Engineer: The target is a DNA-binding helix-turn-helix protein from Bacillota.

Target sequence: MPLENIQTIFDNKLKDPQYKESYLKEKAMLASAVAITKAREAAGLTQRELAERSGVPQSTIARIERGYNTSIDTLSKIAFALNKRVKISFI

Starting nanobody: QLQLVETGGGLVKPGGSLRLSCVVSGFSISDDGFAWVRQAPGKELEWVSSILGDGGQTYYEDSVKGRFTISTDNAKNTLYLQMSSLKPEDTAVYYCARSFAPIGVDFLDLWGQGTQVTVSS

Structure prediction before any mutation:
Amino acid sequence: MPLENIQTIFDNKLKDPQYKESYLKEKAMLASAVAITKAREAAGLTQRELAERSGVPQSTIARIERGYNTSIDTLSKIAFALNKRVKISFI
Amino acid sequence: QLQLVETGGGLVKPGGSLRLSCVVSGFSISDDGFAWVRQAPGKELEWVSSILGDGGQTYYEDSVKGRFTISTDNAKNTLYLQMSSLKPEDTAVYYCARSFAPIGVDFLDLWGQGTQVTVSS
Repeated sequence: MPLENIQTIFDNKLKDPQYKESYLKEKAMLASAVAITKAREAAGLTQRELAERSGVPQSTIARIERGYNTSIDTLSKIAFALNKRVKISFI
Repeated sequence: QLQLVETGGGLVKPGGSLRLSCVVSGFSISDDGFAWVRQAPGKELEWVSSILGDGGQTYYEDSVKGRFTISTDNAKNTLYLQMSSLKPEDTAVYYCARSFAPIGVDFLDLWGQGTQVTVSS
């Protein structure tokens, strides 16, 4: 009988500041992963080809596209290889 | 308004197949990750499968590998779970949810209402 309350479980967890911080971190890392995957595929490149163009190891690109953390330096190298720019805003 | 709606559940005999659908409204399925999660009677939520973004990596819980397939149709803004070789232990309410993690039941910030799957002879 918890069907009506399933959404409430997440909402209640968000009241914990540590949980909220972790949630926002995961959300940002997924956004990065999706953006890089889409840009790479739109350019018609494999992960290996992007690695060659960017100077970023293929294993690093694969890890980023799985949603793992990365540095602004690494994002900038990838963006340049894709003829893109990194935009950062705090919202 | 952001909404996920599951359909396609029902009663099926062991060895049978069902396809669950999750229609997404208010945002594009191609920009986010999604999971299927189930809850059997008297049990905790169990993660089943995930897909990370458009054309992204898929993940499966060990007991469903080879039997279940997660997929998306961007034109219909719909997530699917194709289930085959169903077993009585697959009986549960199945939820789709927007997910910000590759696996597990954490960081699922938007849920559907669920659809019942019953596998019984």

Analyst: Every structure and change in binding described here is a prediction, not a measurement.

Engineer: Numbering each chain sequentially, what does F107D in the binder's CDR3 do?

Analyst: Predicted binding is much weaker. F107 lies against target Y19, S22, Y23 and E26, and its backbone hydrogen-bonds to Y19. With aspartate, the binder cannot be placed reliably. A small, charged side chain probably makes a poor substitute for a ring covering that helical surface.

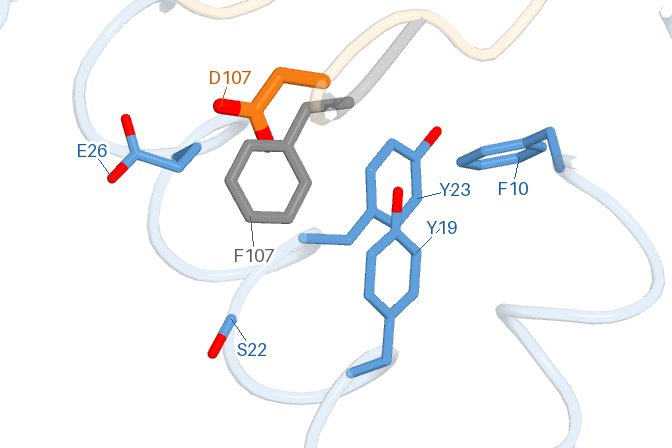
F107D overlaid on the earlier pose near target Y19, S22, Y23 and E26, with the old side chain gray, the new one orange and target residues blue. Only one of the repeated predictions is pictured each time, with dashes for its possible hydrogen bonds; the discussion ignores those that don't recur across predictions.

Engineer: What about V105T in the same loop?

Analyst: Predicted binding is essentially unchanged. Neither valine nor the similarly sized, more polar threonine keeps a contact with the target. Binder Y95 gains a hydrogen bond to the backbone of target M1, without evident benefit. The starting design remains the incumbent.

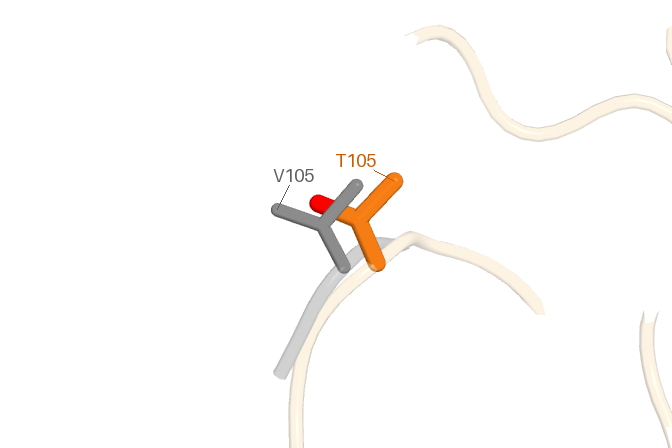
V105T, with no target residue close enough to draw.

Engineer: And F107S?

Analyst: It is expected to hurt. Serine avoids aspartate's charge, but the binding geometry is again uncertain. It is presumably too small to replace the ring against target Y19 and Y23.

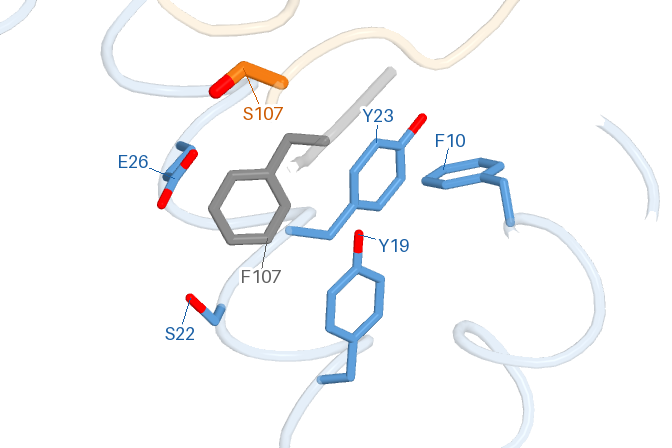
F107S beside target Y19, S22, Y23 and E26.

Engineer: How does F100L, also in CDR3, fare?

Analyst: It is predicted to destabilize the complex greatly. F100 rests against target Y23, E26, K27 and L30, whereas the leucine variant has no dependable placement. Leucine is still hydrophobic, so the ring's size and flat shape seem to matter.

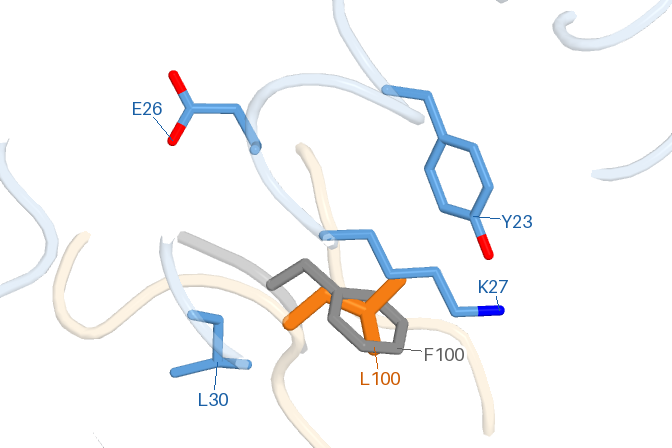
F100L beside target Y23, E26, K27 and L30.

Engineer: Suppose F100L comes with Y59D in CDR2.

Analyst: Predicted binding is again far weaker. Binder Y59 only grazes target R66 in the incumbent, and the variant's contacts are uncertain. Since F100L is already very costly alone, this trial says little about Y59D.

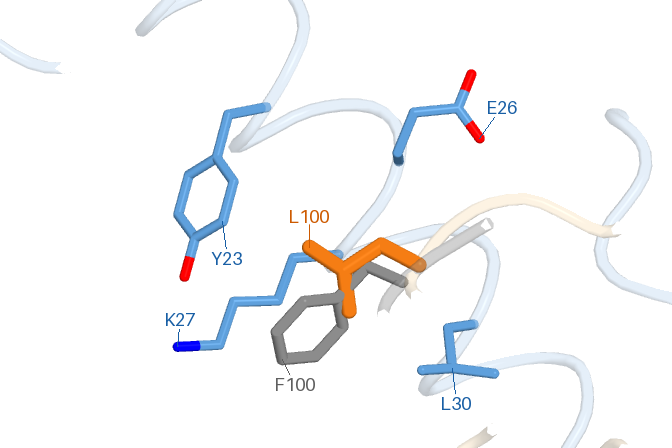
F100L in the double mutant, with target Y23, E26, K27 and L30.

Engineer: What happens with S99A in CDR3?

Analyst: Predicted binding is stronger, and S99A joins the incumbent. Both side chains merely brush target L30. Elsewhere, binder Q57 settles against target R66, while binder D54 comes near the like-charged target E41. The local contacts don't explain the gain, though removing the hydroxyl may help seat the loop.

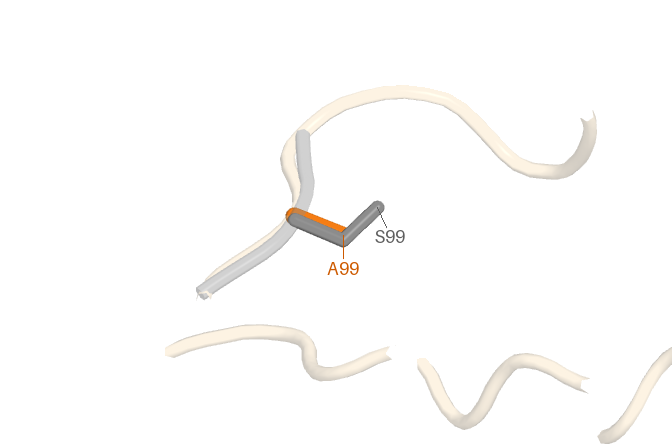
S99A, with no target residue near enough to show.

Engineer: On that background, what does F107W do?

Analyst: It is expected to hurt badly. Phenylalanine's fit against target Y19, S22, Y23 and E26 gives way to an uncertain arrangement. Tryptophan is aromatic but bulkier, so together with aspartate and serine it suggests a site suited to phenylalanine's size and nonpolar character.

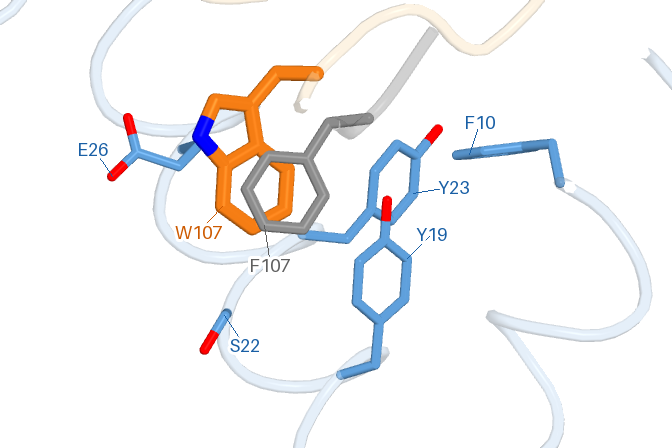
F107W among target F10, Y19, S22, Y23 and E26.

Engineer: How about D32Y in CDR1 together with V105T?

Analyst: The pair is predicted to stabilize the complex, and both mutations are carried forward. Y32, like the aspartate before it, only skims target L30, while T105 now makes slight contact with target K13. V105T was neutral on the starting design, which points tentatively to removing a charge near hydrophobic L30, but no trial isolates D32Y.

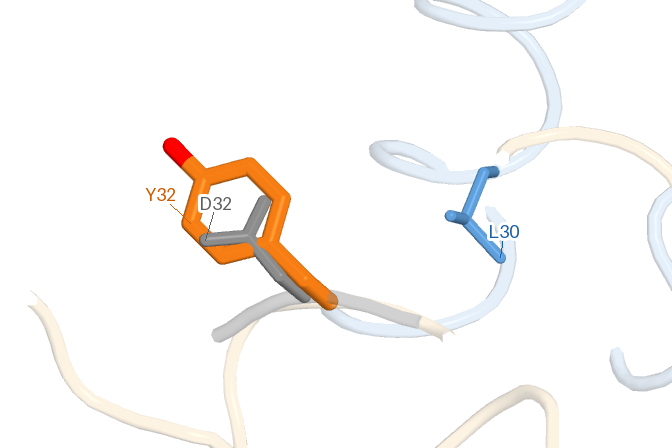
D32Y near target L30.

Engineer: What does D109G do in CDR3?

Analyst: Predicted binding becomes much weaker. D109 sits against target F10 and Y23, hydrogen-bonds to Y23, and uses its backbone to bond with target Q7. The glycine variant has no trustworthy pose. Glycine removes the side chain and probably loosens the loop too.

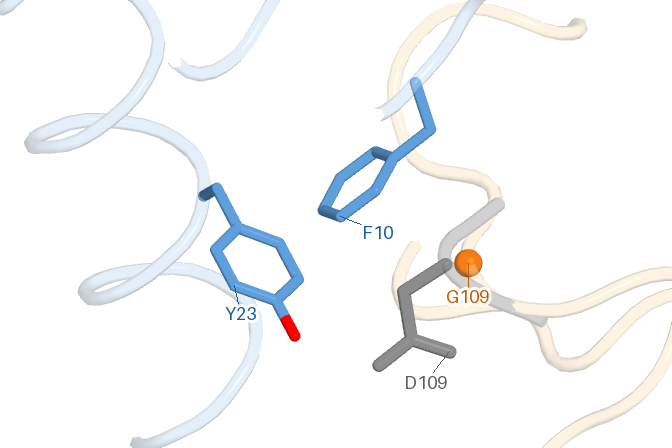
D109G overlaid on the earlier pose, with target F10 and Y23.

Engineer: And D106L, in the same loop?

Analyst: A large destabilization of the complex is predicted. D106 forms a salt bridge with target K13 and leans on target Y19. With leucine, the binder's position is unresolved. Leucine has a similar branched shape but no charge, so the lost ion pair is the likely cause.

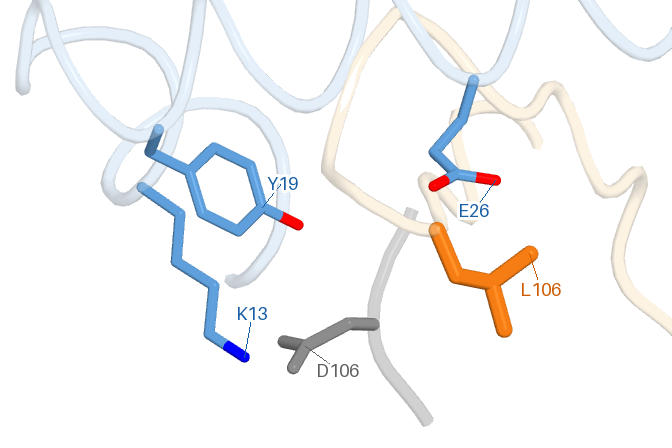
D106L overlaid on the earlier pose, with target K13, Y19 and E26.

Engineer: What comes of D54H in CDR2?

Analyst: It is expected to help, and this variant becomes the incumbent. D54 holds a negative charge close to target E41. Histidine instead nestles against target A33, V34 and T37, hydrogen-bonding to T37 and the backbone of target E65. Binder L52 also gains contact with target R66. The largely neutral ring plausibly relieves repulsion while supplying both packing and polar partners.

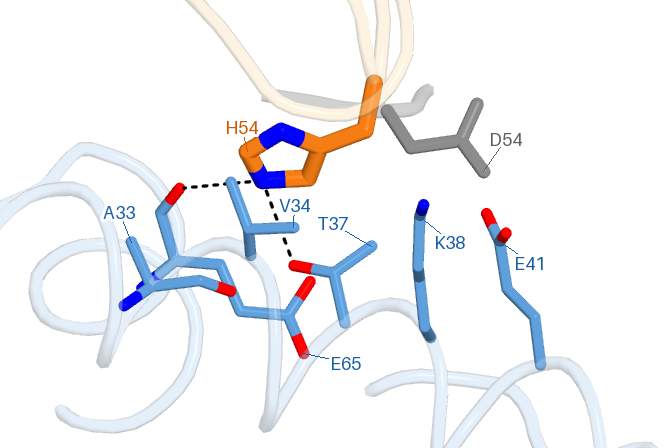
D54H among target A33, V34, T37, K38, E41 and E65.

Engineer: Take Y59F in CDR2 with L110I in CDR3.

Analyst: Together they give weaker predicted binding. F59 loses tyrosine's faint contact with target R66, while residue 110 stays at the edge of target Q7. Binder L52 loses its packing with R66, and binder H54 trades target V34 for contact with K38 and a hydrogen bond to E41. That CDR2 rearrangement may be the cost, but neither mutation can be singled out.

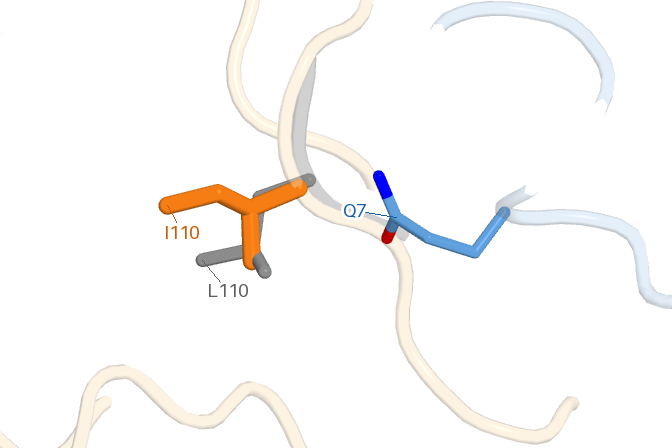
L110I near target Q7.

Engineer: What about S30D in CDR1 with A99V?

Analyst: The combination is predicted to destabilize the complex severely, leaving no reliable geometry. In the incumbent, S30 hydrogen-bonds to target K38 and A99 hardly reaches target L30. Aspartate could in principle pair with lysine, and branched valine might crowd the loop, but their effects cannot be separated.

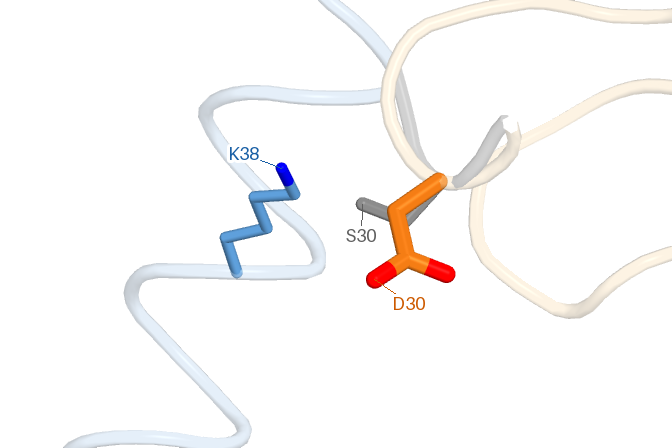
S30D overlaid on the earlier pose beside target K38.

Engineer: And A99W alone?

Analyst: Predicted binding is far weaker. Alanine makes only marginal contact with target L30, and the tryptophan variant cannot be positioned with confidence. Sparse contact need not mean spare room: a bulky residue here may displace the neighboring binder F100.

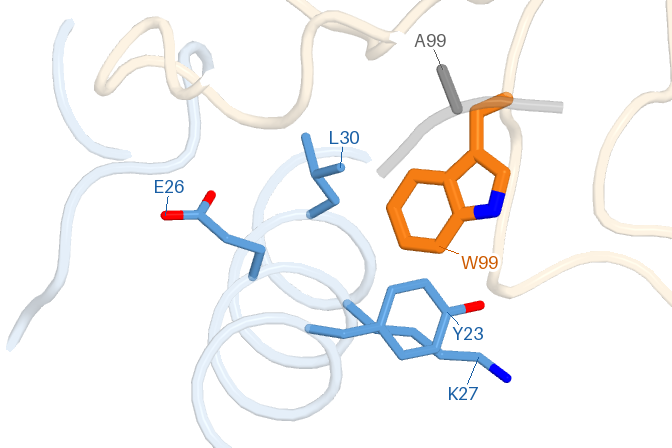
A99W near target Y23, E26, K27 and L30.

Engineer: How do F100L and F107N behave together?

Analyst: They are expected to hurt a great deal. Both rings covering the target helix from Y19 to L30 are removed, and no convincing pose remains. That agrees with the earlier trials at these positions, although asparagine's own share is unknown.

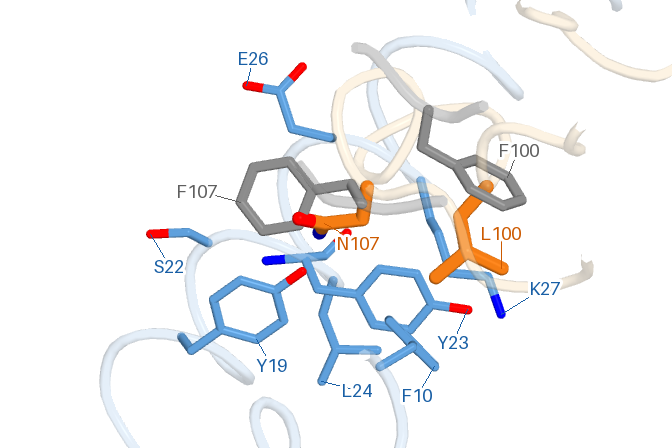
F107N and F100L overlaid on the earlier pose, with target Y19, S22, Y23, E26 and K27.

Engineer: What does Y32H do in CDR1?

Analyst: Predicted binding is weaker, so Y32 stays. Histidine gives up tyrosine's light touch on target L30. Binder S30 loses its hydrogen bond to target K38, and binder L52 its contact with target R66. New packing of binder H54 on K38 and binder D106 on target Y19 apparently fails to compensate. Tyrosine may act indirectly, by positioning the loops.

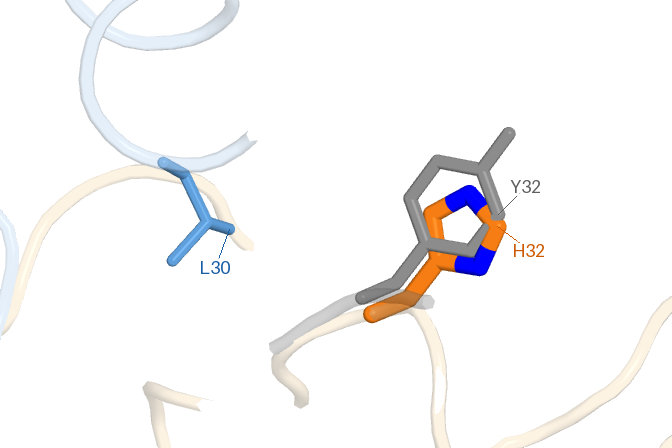
Y32H near target L30.

Engineer: Which design comes out best overall?

Analyst: The one carrying D32Y, D54H, S99A and V105T. Its predicted binding is much stronger than the starting design's, and its interface is modelled with moderate confidence.

Final sequence: QLQLVETGGGLVKPGGSLRLSCVVSGFSISDYGFAWVRQAPGKELEWVSSILGHGGQTYYEDSVKGRFTISTDNAKNTLYLQMSSLKPEDTAVYYCARAFAPIGTDFLDLWGQGTQVTVSS

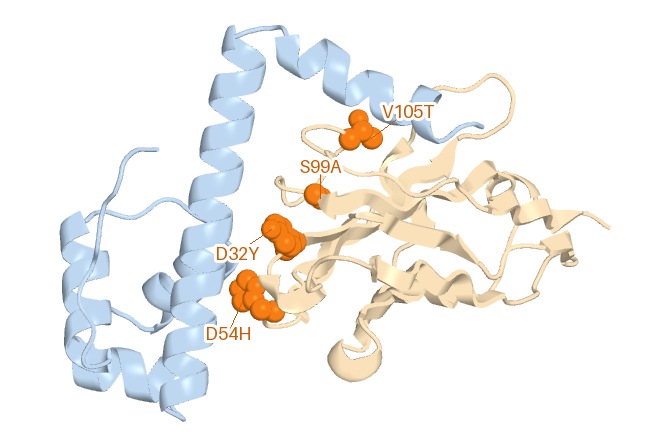
The whole final complex, with the target pale blue, the binder pale orange and side chains that differ from the start as orange spheres.

Engineer: So what does this target want from a binder?

Analyst: The predictions favor phenylalanines at binder positions 100 and 107, covering the target helix around Y23. They also favor aspartates at 106 and 109, one pairing with target K13 and the other hydrogen-bonding to Y23. At binder position 54, histidine suits the patch around target T37 better than an acid facing E41. Alanine is preferred at binder position 99 and tyrosine at 32, despite little direct contact, while 105 tolerates valine or threonine.

Binder S30 and D31 engage target K38, binder L52 and Q57 meet target R66, and framework Y95 and W111 cover target I6, though no trial isolates their contributions. The predictions argue against replacing either phenylalanine, stripping the aspartate from 106 or 109, or putting a bulky side chain at 99.